Q: The target is the chemotaxis protein CheW from Geobacteraceae: MSEKAAHRDIQLVTFLMDGEEYGMDVMQVREIICLPEINRAQNAPPYLEGMINLRGSIVPVVSLRKRLGMPQVDHDLDTRIAVMMFGGSQVGFIIDSISEVMRVKPGEIQPASDTIGQNWIAGILNLERLVVVVDLEKLGVV

The starting nanobody is: EVQLVESGGGLVQAGGSLRLSCVASGIPIDRMQLAWYRQPPGNERDWVATIPRRVTFYADSVKGRFTVSRDNAKNTLYLQMNSLEPEDTATYYCWDYKRKIWGQGTLVTVSS

Where do they meet?

A: All structures and binding effects here are computed, not measured, and numbering runs sequentially along each chain. The site spans strands and loops of CheW. The binder's CDR2 covers a largely nonpolar patch that includes target P111, I121, I124, L130 and V132, and reaches the acidic target residue E20. Binder Y97, in CDR3, hydrogen-bonds to target N126. Each trial edits the best binder so far, the incumbent.

Q: What does F57V+Y58R do?

A: Predicted binding is weaker, and the variant has no reliable pose. In the incumbent, the F57 ring in CDR2 lies across target P111, A112, I121, G123 and I124, while Y58 only grazes target S113. Valine probably covers too little of that patch, though the new arginine may also matter.

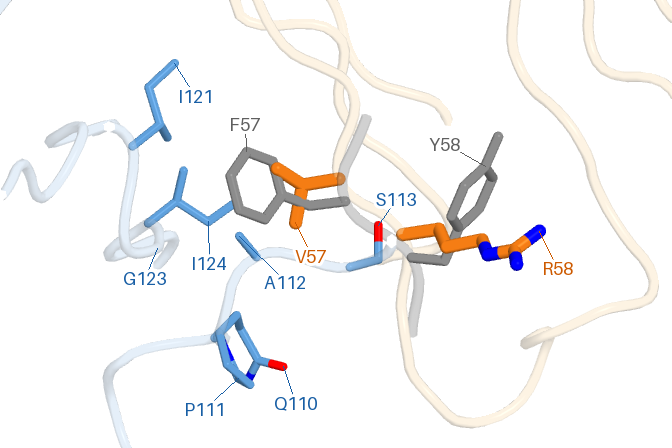
F57V+Y58R laid onto the incumbent's pose near target P111, S113 and I124, with old side chains gray, new ones orange and target residues blue. The close-ups each come from a single predicted structure, whose polar contacts are dashed; the text counts only contacts that most of the models share.

Q: And R53S+Y97F?

A: This is a poorer predicted binder. Its placement is uncertain, so only the old contacts offer clues. Serine cannot reproduce the salt bridge from R53 in CDR2 to target E20, and phenylalanine lacks the hydroxyl that likely links binder Y97 to target N126.

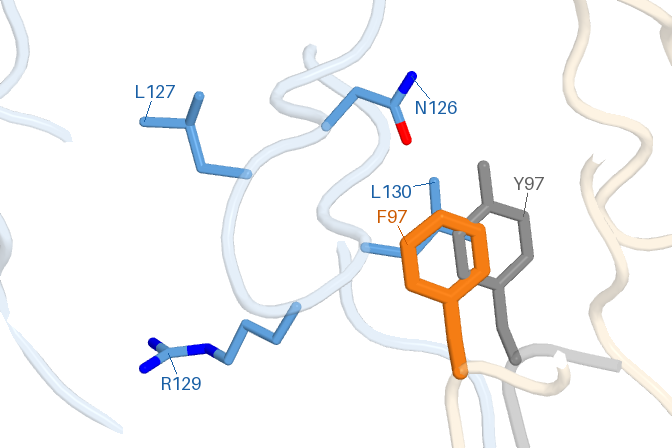
Y97F beside target N126, R129 and L130.

Q: How does Q33I+R53K fare?

A: Predicted affinity decreases, and no dependable pose emerges. Binder Q33, in CDR1, rests against target E20 and L130. Lysine preserves the charge at position 53, but isoleucine may be an unsuitable neighbour for the target's carboxylate. The two effects cannot be separated here.

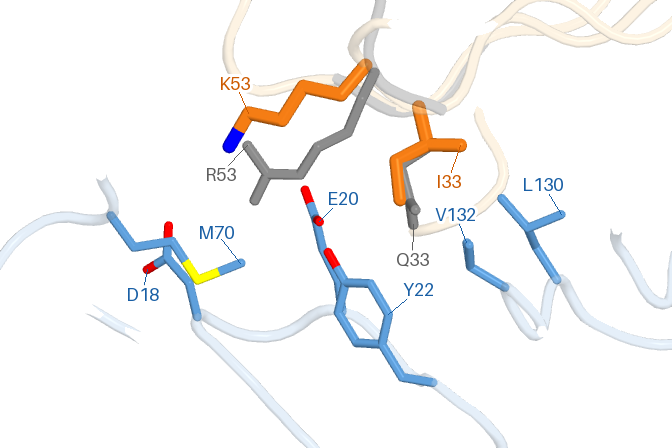
Q33I+R53K laid onto the incumbent's pose near target E20, Y22 and L130.

Q: What about P52V+F57H?

A: It is expected to be a weaker binder, and its contacts cannot be assigned with confidence. In the incumbent's CDR2, P52 touches target V132 and F57 covers the nonpolar patch. A smaller, more polar histidine may suit that patch less, and replacing proline may loosen the loop.

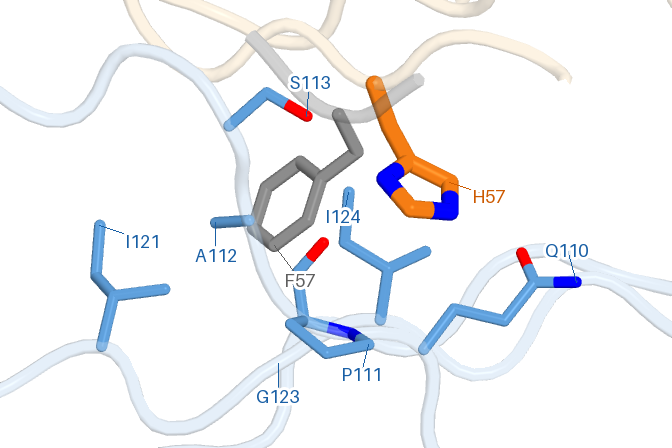
F57H beside target P111, I121 and I124.

Q: What happens with R53N+Y97S?

A: Predicted binding is weaker, without a trustworthy pose. Asparagine has no charge to pair with target E20, and serine has no ring to lay against target N126 and L130. Either loss could contribute.

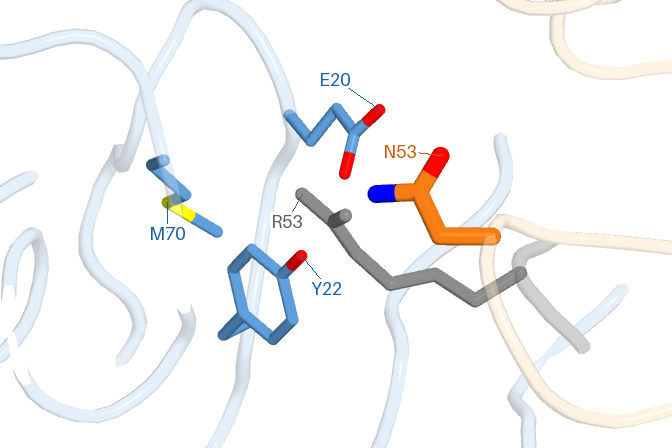
R53N laid onto the incumbent's pose near target E20, Y22 and M70.

Q: And F57M+Y97S?

A: The result is a poorer predicted binder that cannot be placed reliably. Methionine is hydrophobic, but its flexible chain may not replace a flat ring over target P111 and I124. Serine removes the binder's aromatic contact with target L130 at the same time.

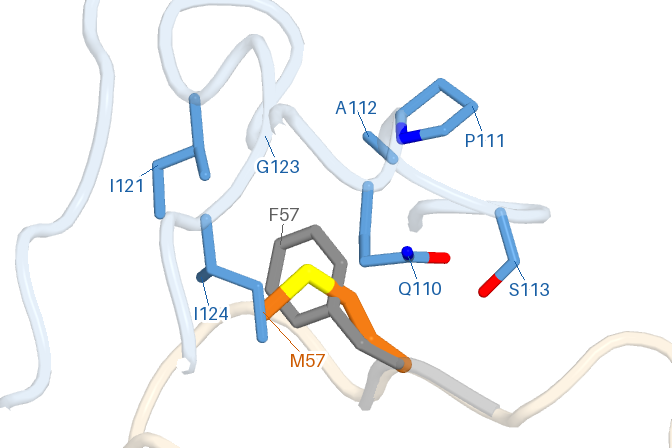
F57M laid onto the incumbent's pose near target P111, G123 and I124.

Q: What does P52W+R53K do?

A: Predicted affinity increases greatly, and this becomes the incumbent. Where proline touches only target V132, tryptophan lies against target E20, Y22, I121, L130 and V132 and hydrogen-bonds to E20. Binder K53 keeps the salt bridge to that glutamate. Binder T56 gains hydrogen bonds with target S113, although binder Q33 and T50 lose some packing. The broad indole plausibly fills space that proline leaves empty, but no trial isolates it.

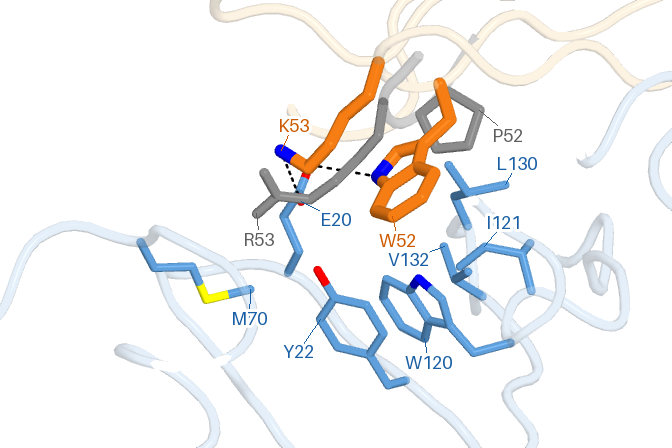
P52W+R53K beside target E20, Y22, I121, L130 and V132.

Q: How about F57G+Y97M?

A: Predicted binding is much weaker. Glycine only brushes target P111 and A112, while methionine touches target N126 and L130 without the old hydrogen bond. The pose shifts, and binder W52 leaves target Y22 and I121. New contacts, including a salt bridge from binder K53 to target D18, apparently do not compensate.

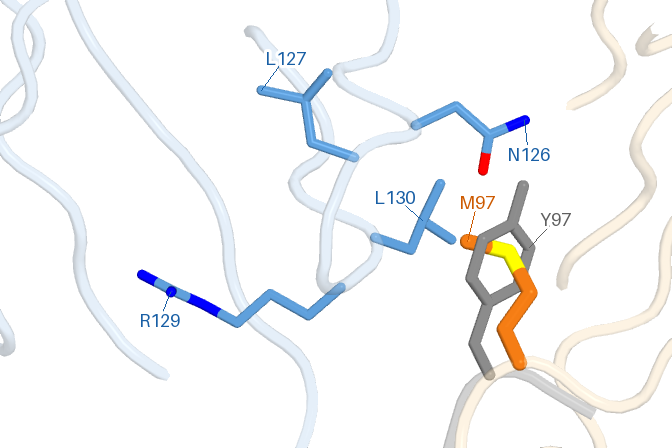
Y97M beside target N126, R129 and L130.

Q: And W52Y+V55L?

A: This is expected to be a weaker binder. Tyrosine hydrogen-bonds to target E20 and Y22 but gives up tryptophan's packing against Y22 and L130. Leucine, also in CDR2, keeps valine's contact with target Q118 and adds A112 and I121. Binder Q33 loses the hydrogen bond it makes to target E20 in the incumbent. The smaller ring may cost more than leucine adds.

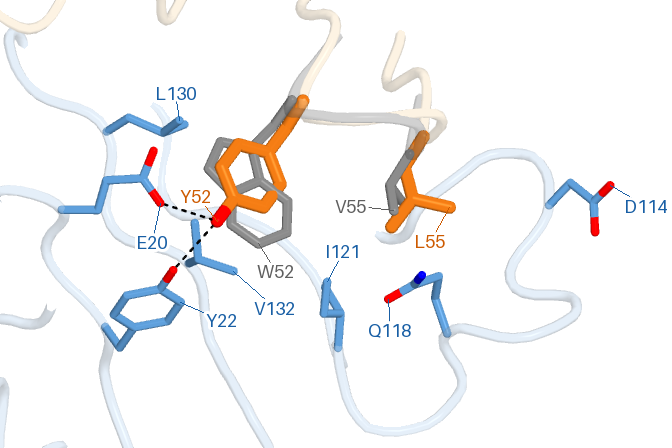
W52Y+V55L beside target E20, Y22, Q118 and I121.

Q: What comes of L34P+R54G?

A: It is a better predicted binder and becomes the incumbent, keeping W52 and K53. Neither position 34 in CDR1 nor 54 in CDR2 makes a persistent target contact before or after, so contacts do not explain the gain. Proline and glycine might alter the loops' preferred shapes.

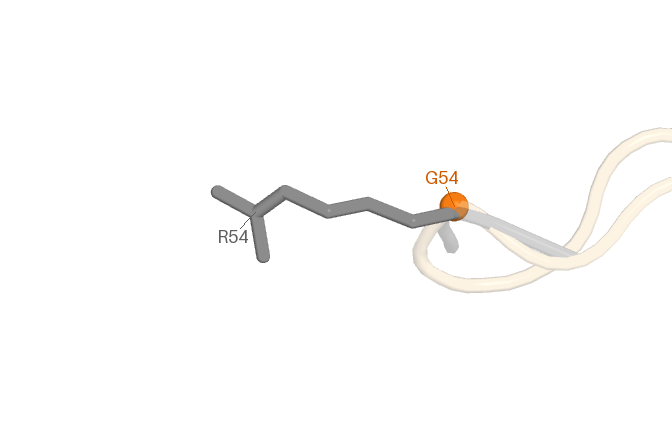
R54G, with no target residue close enough to be drawn.

Q: How does F57L+Y58K fare?

A: Predicted affinity decreases sharply, leaving no reliable pose. The edits remove adjacent aromatic rings, one over the target's nonpolar patch and one now resting on target S113. Leucine's hydrophobicity may be insufficient without a flat shape, though lysine could share the blame.

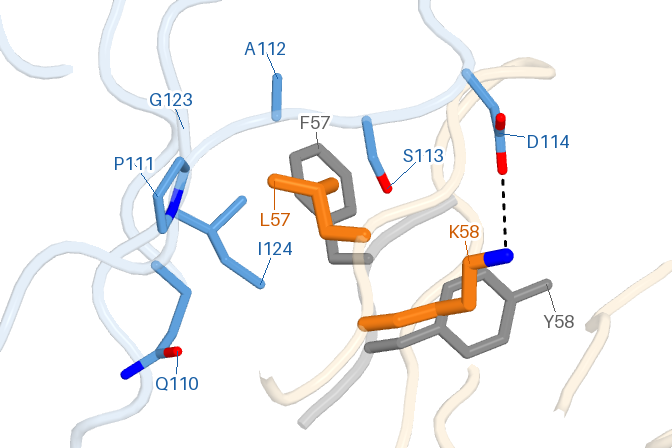
F57L+Y58K beside target P111, S113 and I124.

Q: What about T56L+F57Y?

A: It is a far poorer predicted binder. Leucine keeps the backbone pairing with target S113, and tyrosine keeps the ring's contacts except target I121. Binder V55 leaves target Q118, and binder K100 loses its hydrogen bond to the target E128 backbone, while binder Y37 and W95 gain bonds to that loop. The added hydroxyl may fit the nonpolar patch poorly, but these exchanges hardly explain so large a drop.

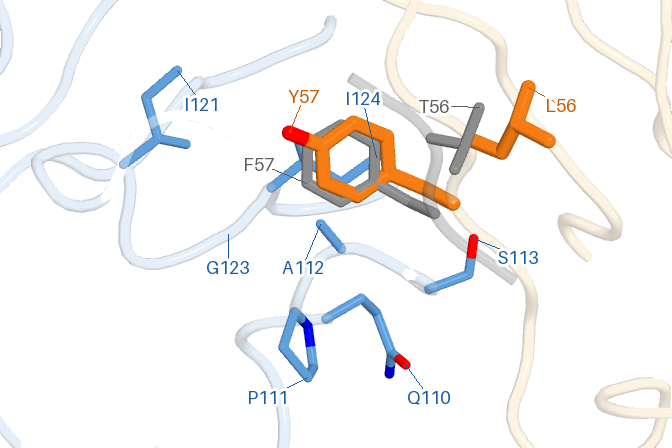
T56L+F57Y beside target S113, I121 and I124.

Q: And T56N+F57G?

A: Predicted binding is far weaker, and the pose is uncertain. Asparagine could in principle keep the backbone bond to target S113, but glycine has no side chain to cover target I121 and I124. The missing ring is the likelier cause.

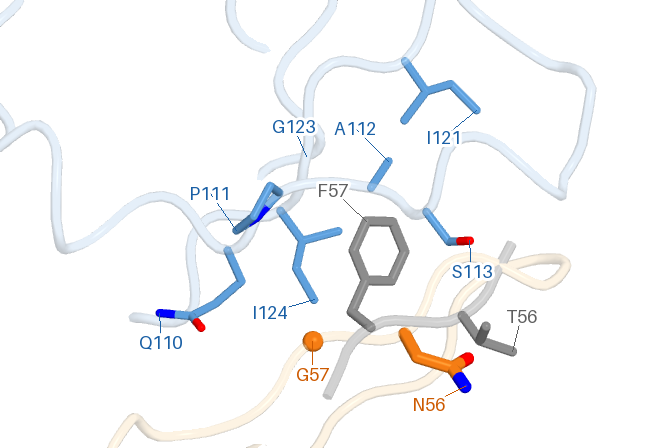
T56N+F57G beside target P111, S113 and I124.

Q: What does T50I+Y58K do?

A: Predicted affinity decreases steeply. Binder position 50, in CDR2, trades contact with target I124 for N126 and L130. Lysine still touches target S113 and adds a hydrogen bond through its backbone, but the bond from binder Q33 to target E20 disappears. Isoleucine's extra bulk may disturb the fit.

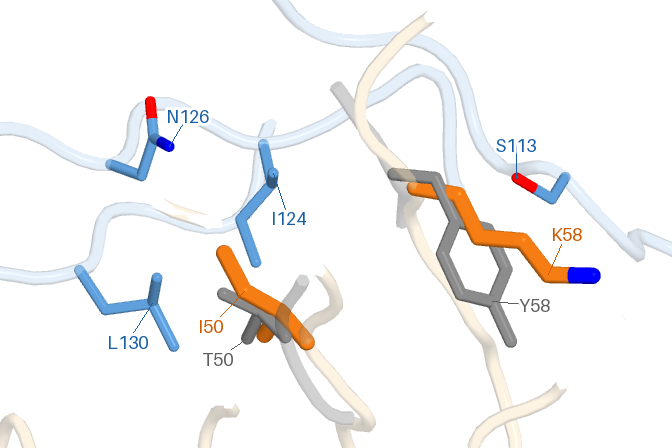
T50I+Y58K beside target S113, I124, N126 and L130.

Q: How about T50Q+Y97R?

A: It is expected to be a much weaker binder. Glutamine stays against target I124. Arginine keeps the hydrogen bond to target N126, adds one to the target L127 backbone and touches target E128. Binder Q33 again loses its bond to target E20. The contacts explain little, though holding two long, flexible polar side chains in place may be costly.

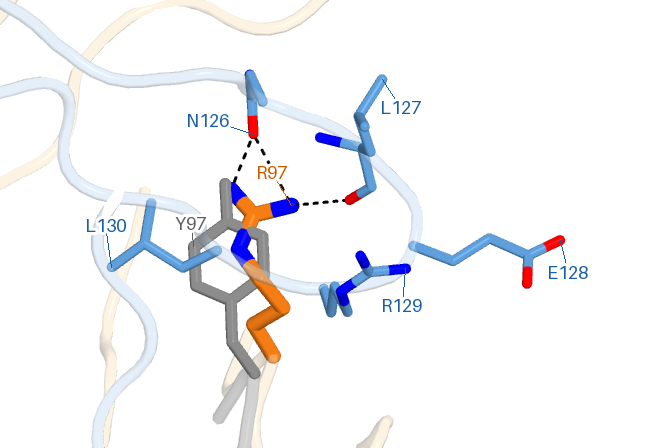
Y97R beside target N126, L127, E128 and R129.

Q: And T50P+Y58L?

A: This is a much poorer predicted binder. Proline still touches target I124, while leucine exchanges tyrosine's packing against target S113 for a backbone hydrogen bond. Binder W52 gains interactions with target Y22 and W120, but binder Q33 and K100 lose their hydrogen bonds to target E20 and E128. Proline may distort the strand leading into the CDR2 loop.

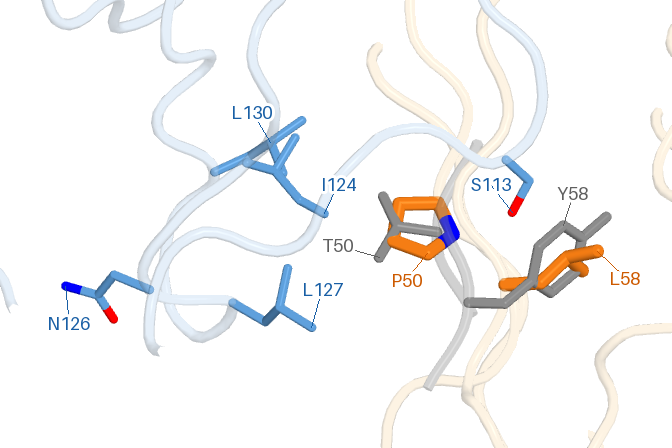
T50P+Y58L beside target S113, I124 and N126.

Q: Which design is best overall?

A: The one carrying L34P+P52W+R53K+R54G is expected to be a far stronger binder than the start, and its interface is predicted with confidence. Its sequence is: EVQLVESGGGLVQAGGSLRLSCVASGIPIDRMQPAWYRQPPGNERDWVATIWKGVTFYADSVKGRFTVSRDNAKNTLYLQMNSLEPEDTATYYCWDYKRKIWGQGTLVTVSS

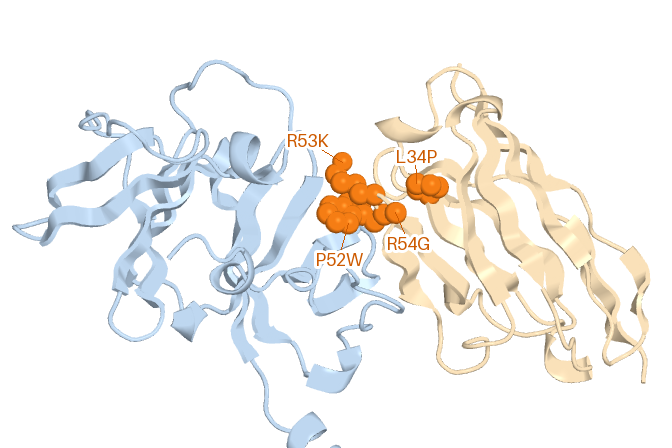
The whole final complex, with the target pale blue, the binder pale orange and the side chains changed by L34P+P52W+R53K+R54G as orange spheres.

Q: What does this target want from a binder?

A: The predictions favor two aromatic anchors in CDR2: tryptophan at 52, spanning target Y22, I121, L130 and V132, and phenylalanine at 57, over target P111, A112, I121, G123 and I124. They also favor polar partners for target E20, supplied by the charge of binder K53 and hydrogen bonds from binder Q33 and W52. Binder T56 and Y58 hold target S113, while in CDR3, Y97 bonds to target N126 and K100 to the target E128 backbone. Binder P34 and G54 help as a pair without steady contact.

Because the edits come in pairs, preferences at single positions remain inferences. Still, predicted binding is weaker in every trial that replaces binder F57, Y58, Y97 or T50. The predictions favor keeping those rings and a small threonine at 50, and avoiding a smaller side chain at 52 or a neutral one at 53.